# Reading an antibody interface, one change at a time

The target is a polymerase nucleotidyl transferase domain-containing protein, and the binder is an antibody Fv with a heavy chain (HC) and a light chain (LC). Every structure and every binding effect described here was computed, not measured. Residues are numbered sequentially along each chain.

Target: MSDLPDVEKLERFLKRLLERRGEELEFVVLFGSMARGDWSLWSDYDLLIGLRGEDGKRLIDRMAEFSSEANIEVFPYSRSEWRRMFEELHPLLLEAFEHGIVLWDMGEFSEMRKVFRMWRTSGRVVPWKSGWKIKEV

Starting HC and LC: VH: QVQLQQSGPGLVKPSGTLSLTCAVSGASISDPYIWSWVRQSPGRGLEWIGGINNDGITNYSPSLKSRVTMSVDQPKNQFSLHLTSVTAADTAVYYCARRSVRQVYWGQGTLVTVSS VL: DIQLTQSPSSLSVSVGDRVTITCRASQAIFVTLAWYQQKPGKAPKLLLYAASLLPSGVPSRFSGSGSGTDFTLTISSLQPEDFATYYCQHLSATGFFGGGTKVEIK

Predicted starting complex, target first:
Amino acid sequence: MSDLPDVEKLERFLKRLLERRGEELEFVVLFGSMARGDWSLWSDYDLLIGLRGEDGKRLIDRMAEFSSEANIEVFPYSRSEWRRMFEELHPLLLEAFEHGIVLWDMGEFSEMRKVFRMWRTSGRVVPWKSGWKIKEV
Amino acid sequence: QVQLQQSGPGLVKPSGTLSLTCAVSGASISDPYIWSWVRQSPGRGLEWIGGINNDGITNYSPSLKSRVTMSVDQPKNQFSLHLTSVTAADTAVYYCARRSVRQVYWGQGTLVTVSS
Amino acid sequence: DIQLTQSPSSLSVSVGDRVTITCRASQAIFVTLAWYQQKPGKAPKLLLYAASLLPSGVPSRFSGSGSGTDFTLTISSLQPEDFATYYCQHLSATGFFGGGTKVEIK
Repeated sequence: MSDLPDVEKLERFLKRLLERRGEELEFVVLFGSMARGDWSLWSDYDLLIGLRGEDGKRLIDRMAEFSSEANIEVFPYSRSEWRRMFEELHPLLLEAFEHGIVLWDMGEFSEMRKVFRMWRTSGRVVPWKSGWKIKEV
Repeated sequence: QVQLQQSGPGLVKPSGTLSLTCAVSGASISDPYIWSWVRQSPGRGLEWIGGINNDGITNYSPSLKSRVTMSVDQPKNQFSLHLTSVTAADTAVYYCARRSVRQVYWGQGTLVTVSS
Repeated sequence: DIQLTQSPSSLSVSVGDRVTITCRASQAIFVTLAWYQQKPGKAPKLLLYAASLLPSGVPSRFSGSGSGTDFTLTISSLQPEDFATYYCQHLSATGFFGGGTKVEIK
């Protein structure tokens, strides 16, 4: 975990994020190759960011607003967006549940993750090739 | 300004239920913060009991999980702690708190003594 | 579950001393650690958040460092009002505390 490449850059970014926008954040989760442990020296840090509320902005505009450093990619979703992603079993969110490393959480991410783990145990959601297979119940 | 006012009995019989309420003014209990309870036994350190968010999602200390319940009363703008089957080991000063990223608002503290 | 181990459990020090307190997490928590100061009969006061960030109104002689599992609170030159007990806390959905460090006058 602490052997991640250039982890001090990630930590500085997270400190700045919490200082400047922390009251807006529901969760911040590292996902992708860095979280899975199959990264290379040129891999990006991929951060899933859940906001507490709504701002009426598109994802692309919000990504620009949250500004990442080189090799840090941010995916900042509004409350309605990440809730819909959960309802729709969005693959990015499922990846974060399965392999994600929680950097910040007010409680909603862990609650959703508990539900996901129950689905994994019951076989409703299973890994399938490069994605997920969803079985109807 | 945010203020947290605690209420509840300061004396509880063994095997009974400890019940405390924290009334919030200057802010809404519906705000997306962690509303927490913390205690401190005489001569011991701070012990986190648990937290509840505005949507009712709870996280409890594993050592207390079987005995603790927390709830939010949105109309009254307050949140509550219930701890069942108390013993002398539960004698402590109890604090409610609202935790934000850069600030923590504390209640005034309530000494609860478990005694026959 | 995250366990936080503070050391030392107490210190006897003099005004003007440099004071260092450590907090070790049982697993990596990156930067999600807070430090508190508590005086007898009072609620704890937030001293630092995100391992090293200083809230408004907290004197600059207080500083924090570390990430992952090993964290340090430093008081660069102890003042008479700094005699108190200090706690670290994991700052997330759960809020586990360290055991505390009592800073006493020598």

## The site at the outset

The antibody sat on helices, strands and loops of the target. The LC covered a greasy patch: LC F30 reached target M1, V7, I101 and L103, while LC L91 packed against target W104. LC S52 hydrogen-bonded to target K15.

The HC worked on more charged ground. HC D55 formed a salt bridge with target R79, though it also lay near the like-charged E108. HC R102 hydrogen-bonded to the backbone of target E19, and HC V101 packed on target L18, G22 and W104.

Each round below tested one or more changes on the best design so far, called the reference.

## The light chain over L103 and W104

The first round made LC T32F, in CDR-L1. The threonine had only grazed target L103 and W104. For the T32F variant, predicted affinity for the target rose relative to the reference. The phenylalanine packed on target L18, L103 and W104, probably because a large aromatic ring fills a hydrophobic patch better than a small polar side chain. T32F was carried forward.

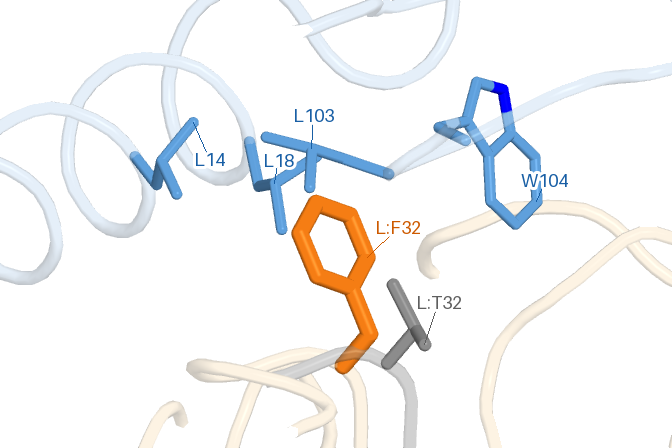
LC T32F in orange over the old side chain in gray, with target L14, L18, L103 and W104 in blue. Each close-up shows one of several predicted models, with close polar atoms joined by dashes; the text follows the consensus of the predictions, so the two can differ.

Next came LC S92N, in CDR-L3, where the serine made only slight contact with target W104. Swapping in S92N was predicted to leave an equally good binder, so the reference stood. The asparagine's side chain did hydrogen-bond to the backbone of target D105, but that extra bond brought no clear predicted benefit by itself.

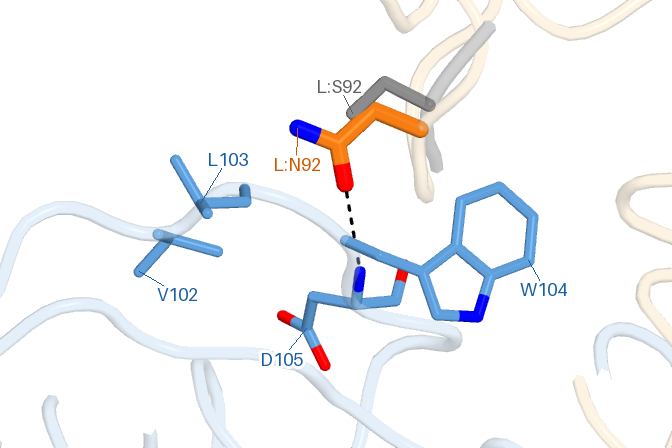
LC S92N beside target V102, L103, W104 and D105.

## Charged helices and the K15 edge

The third round combined HC D55R, HC R102L, LC F30L and LC L53Q. In the reference, D55 paired with target R79, R102 bonded to the E19 backbone and packed on E23, F30 filled a pocket of target L4, V7, L10 and L103, and L53 packed on E19. With all four changes, the binder was predicted to hold the target far less avidly, and the reference was kept. R55 now paired with target E26 and E108 but faced the like-charged R79, a likely part of the cost. L102 packed on L18, L30 kept a hydrophobic footing and Q53 made only light contact, so the loss can't be pinned on one change.

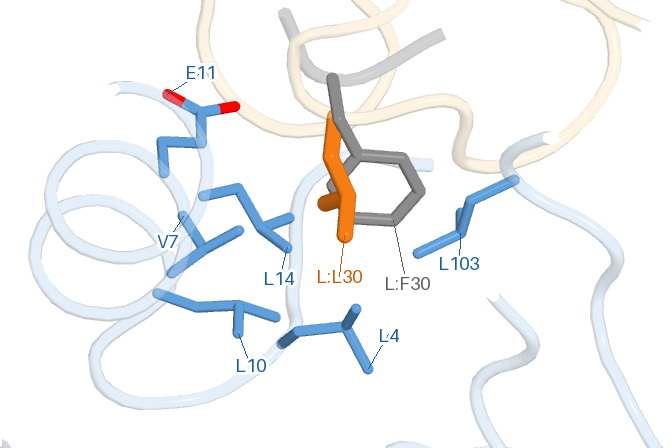
LC F30L among target L4, V7, L10, E11, L14 and L103.

LC S52A was tried alone, removing the CDR-L2 hydroxyl that hydrogen-bonded to target K15. Predicted binding was flat against the reference, which stayed in place. The alanine still brushed K15. The lost bond was probably worth little, perhaps because K15 lies at a solvent-accessible edge.

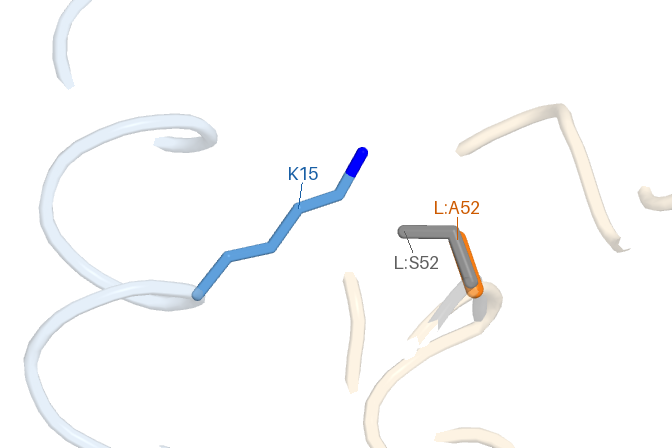
LC S52A next to target K15.

The following round joined HC I34P, HC D55L, HC R102Y and LC F30L. I34 had packed on target M106; the other three held the contacts already described. Taken together, the four changes were predicted to bind the target less tightly than the reference, which was retained. P34 still packed on M106, Y102 on E23, and L30 on M1, E11, L14 and L103. L55, however, packed on E108 without pairing with R79. An uncharged side chain can't replace that salt bridge, which may explain some of the loss.

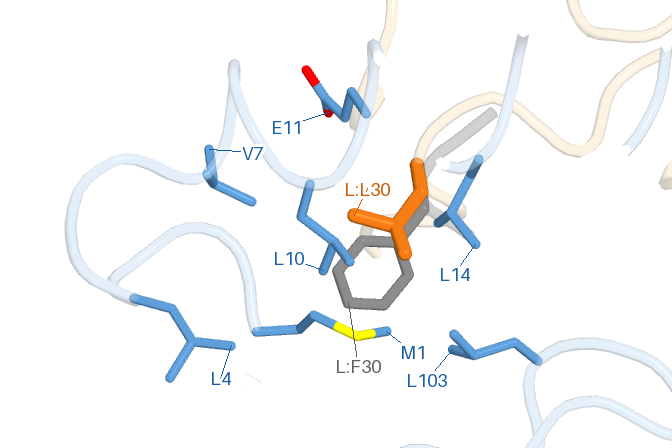
LC F30L with target M1, L4, V7, L10, E11, L14 and L103.

HC Y33N was a single change in CDR-H1. The tyrosine had lightly touched target E23, R52 and M106. The Y33N variant came out at predicted parity, and the reference was unchanged. The asparagine kept faint contact with R52 and M106, suggesting that the tyrosine's ring had contributed little here.

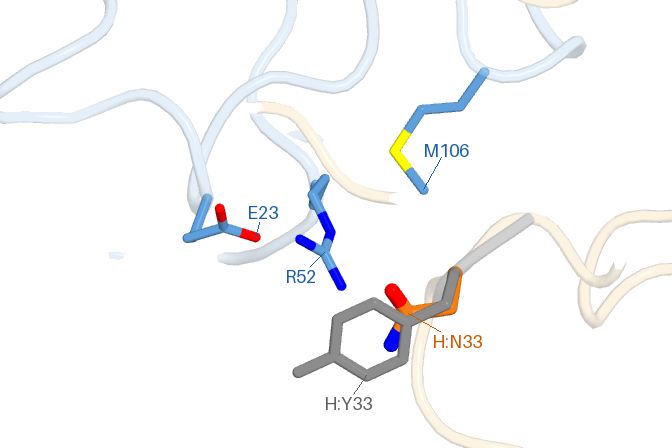
HC Y33N near target E23, R52 and M106.

LC S52G returned to the serine beside target K15. Predicted affinity stayed level with the reference, so nothing was carried forward. Glycine made no lasting contact with the target, which again suggests that the hydrogen bond to K15 was dispensable.

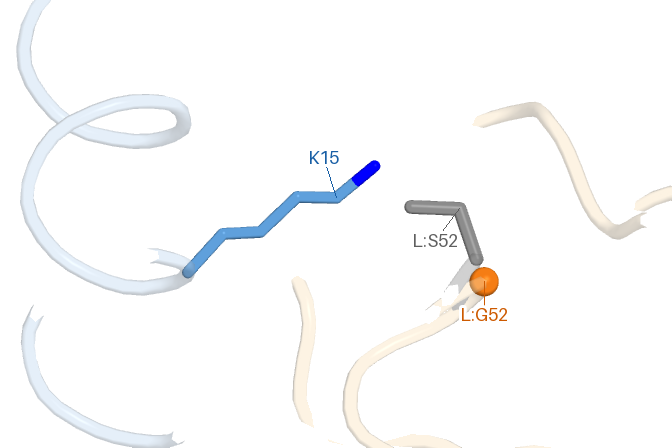
LC S52G facing target K15.

## Around E19, D105 and M106

This round brought together HC I34L, LC L53S, LC L91M and LC S92N. The old residues packed on target M106, E19 and W104 in turn, with S92 only grazing W104. The combination was predicted to be a stronger binder of the target, and all four changes joined the reference. L34 kept its hold on M106, S53 both packed on and hydrogen-bonded to E19, M91 touched L18, L103 and W104 lightly, and N92 bonded to the D105 backbone. A small polar residue plausibly suits the charged E19 better than leucine does, but the round doesn't show which change mattered most.

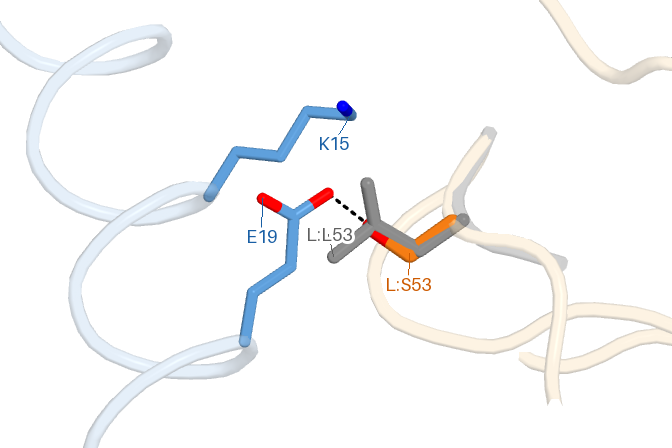
LC L53S beside target K15 and E19.

HC P32W, HC N53A, LC M91A and LC N92K were then tested together. P32 packed on target R52 and bonded to it through its own backbone; the side chains of N53 and N92 bonded to the backbones of M106 and D105; M91 made light contacts. With these changes the binder was predicted to grip the target far less avidly, and the reference held. W32 packed on R52 and M106 and K92 on W104, but A53 touched nothing steadily. Alanine can't make the side-chain hydrogen bonds asparagine can, a possible contributor. The D55–R79 salt bridge was also lost.

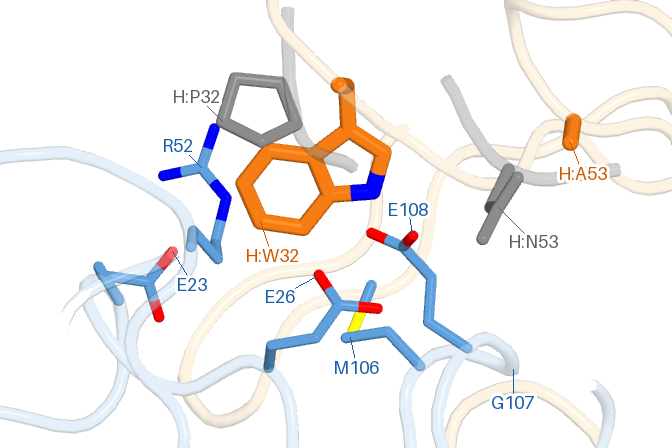
HC P32W and N53A with target E23, E26, R52, M106, G107 and E108.

HC D55E, HC R102N, LC S53H and LC N92F followed. By now R102 also formed a salt bridge with target E23, while D55 paired with R79, S53 bonded to E19 and N92 to the D105 backbone. Predicted binding was down sharply against the reference, which remained. E55 reached both R79 and R83, so a missing charge pair at that position was not the problem. N102, though, barely met E23, and an uncharged residue can't form the salt bridge arginine had made there. H53 packed on K15 and E19, F92 on W104, and the whole binding pose shifted, which blurs the cause.

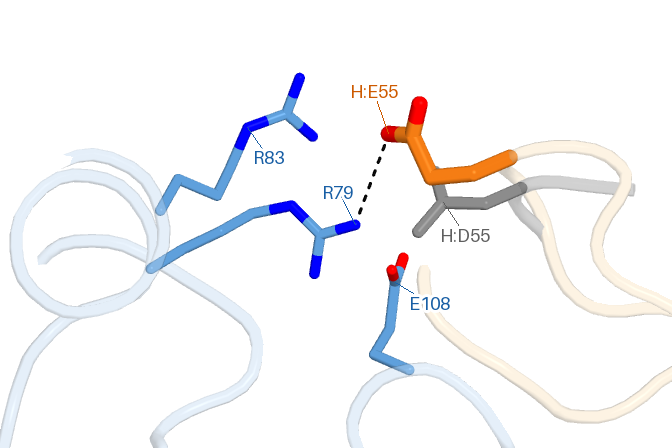
HC D55E with target R79, R83 and E108.

## CDR-H3 beside E23

HC S100K, HC V101I, HC Q103Y and LC F32V were combined next. S100 hydrogen-bonded to target E23, V101 packed on L18, G22 and W104, Q103 lightly touched E23, and F32 covered L18, L103 and W104. As a set, the changes were predicted to bind less tightly than the reference, which was kept. K100 and I101 packed on E23, and Y103 had no steady contact. V32 reached only W104; its smaller side chain probably covered less of the greasy patch.

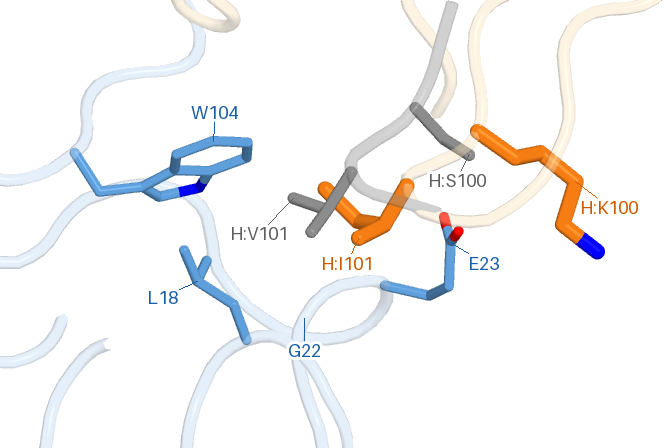
HC S100K and V101I around target L18, G22, E23 and W104.

HC D55R, HC S100H, LC F30I and LC F32I came next, replacing the R79 salt bridge, the E23 hydrogen bond and two aromatic rings on the hydrophobic patch. The result was a predicted loss of affinity, and the reference stayed. H100 gained contacts with E23, R52 and M106, and both isoleucines still packed on hydrophobic residues. R55 paired with E108 but sat near R79 and R83, where repulsion between like charges may have hurt.

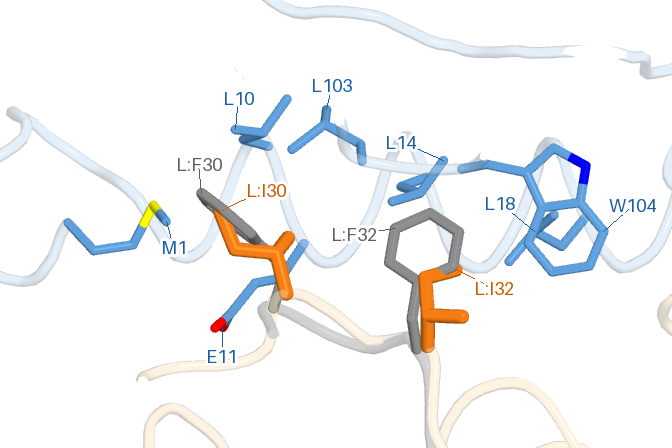
LC F30I and F32I over target M1, L10, E11, L14, L18, L103 and W104.

The next set was HC Y33R, HC D55N, HC V101T and LC V31M. Y33 made light contacts, D55 held R79, V101 packed on L18, G22 and W104, and V31 packed on E11 and L14. Predicted affinity fell far below the reference, which was unchanged. R33 paired with E23 but lay close to R52, and M31 kept V31's contacts. N55 bonded to E108, yet without a charge it couldn't keep the salt bridge to R79, one plausible reason for the drop. T101 bonded to the G22 backbone but lost W104.

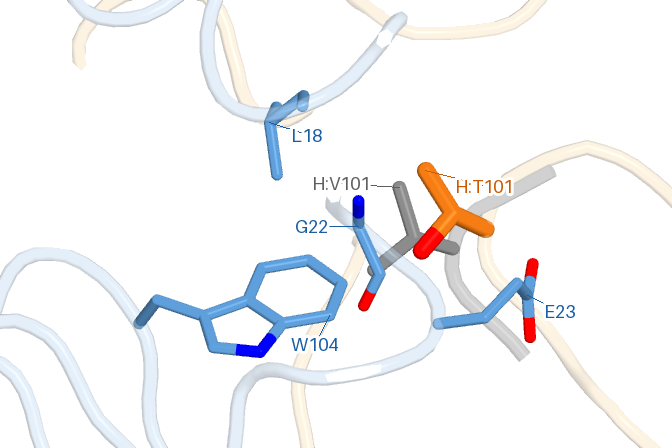
HC V101T with target L18, G22, E23 and W104.

HC Y33W, HC R102L, LC V31I and LC N92D formed the last set. R102 and N92 held the bonds described above, Y33 touched lightly, and V31 packed on E11 and L14. Swapping them in was predicted to leave a much weaker binder, so the reference stood. W33 packed on E23 and R52, and I31 matched V31's contacts. L102 kept a backbone bond to E23 but not the arginine's salt bridge, a likely part of the loss. D92 made only faint contact with W104 and D105.

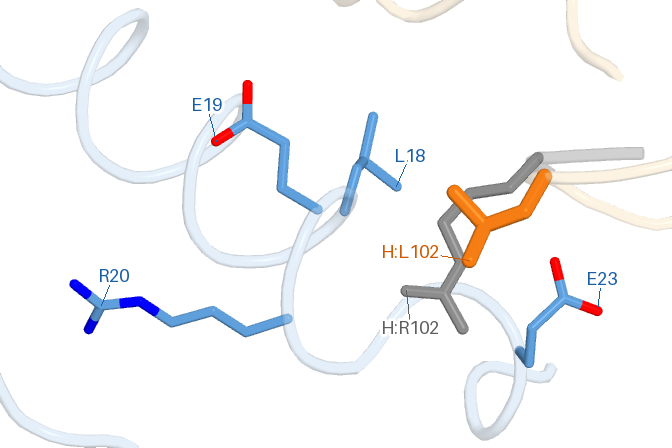
HC R102L near target L18, E19, R20 and E23.

## The best design

The best design carries LC T32F, HC I34L, LC L53S, LC L91M and LC S92N. It is predicted to bind far more strongly than the starting antibody, though whether it really binds is unknown.

Final HC and LC: VH: QVQLQQSGPGLVKPSGTLSLTCAVSGASISDPYLWSWVRQSPGRGLEWIGGINNDGITNYSPSLKSRVTMSVDQPKNQFSLHLTSVTAADTAVYYCARRSVRQVYWGQGTLVTVSS VL: DIQLTQSPSSLSVSVGDRVTITCRASQAIFVFLAWYQQKPGKAPKLLLYAASSLPSGVPSRFSGSGSGTDFTLTISSLQPEDFATYYCQHMNATGFFGGGTKVEIK

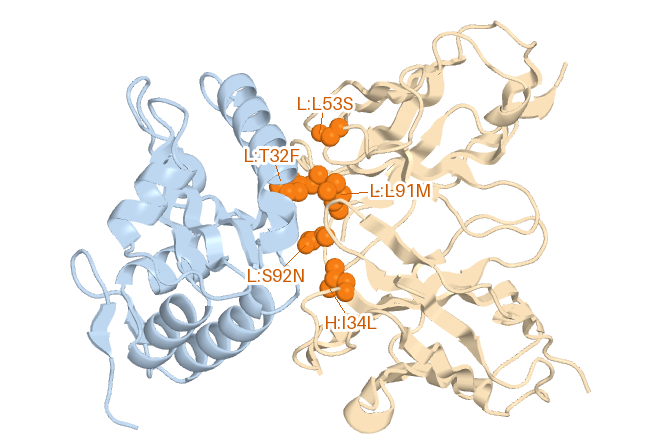
The whole final complex, target in pale blue and binder in pale orange, with side chains that differ from the start as orange spheres.

## What this target wants from a binder

The predictions favor aromatic rings at LC 30 and LC 32, over the patch formed by L10, L14, L18, L103 and W104. Only T32F was tested alone; the smaller aliphatic residues at both positions appeared in weaker sets.

At HC 55, they favor aspartate facing R79. Arginine, leucine, asparagine and even glutamate all came in losing combinations, so charge alone may not be enough. At HC 102, arginine serves E19 and E23, and no uncharged replacement appeared in a set that held its ground. HC V101 is best left alone on present evidence.

Small polar residues look suitable at LC 53, beside E19, and at LC 92, beside the D105 backbone. Serine and asparagine did equally well at LC 92 when compared directly, while lysine, phenylalanine and aspartate came only in losing sets. LC S52 and HC Y33 offer more freedom: alanine or glycine at the first, and asparagine at the second, cost nothing noticeable in the predictions.

Above all, avoid placing positive charge against R79 and R83, or giving up the charged contacts to R79 and E23 for new packing elsewhere.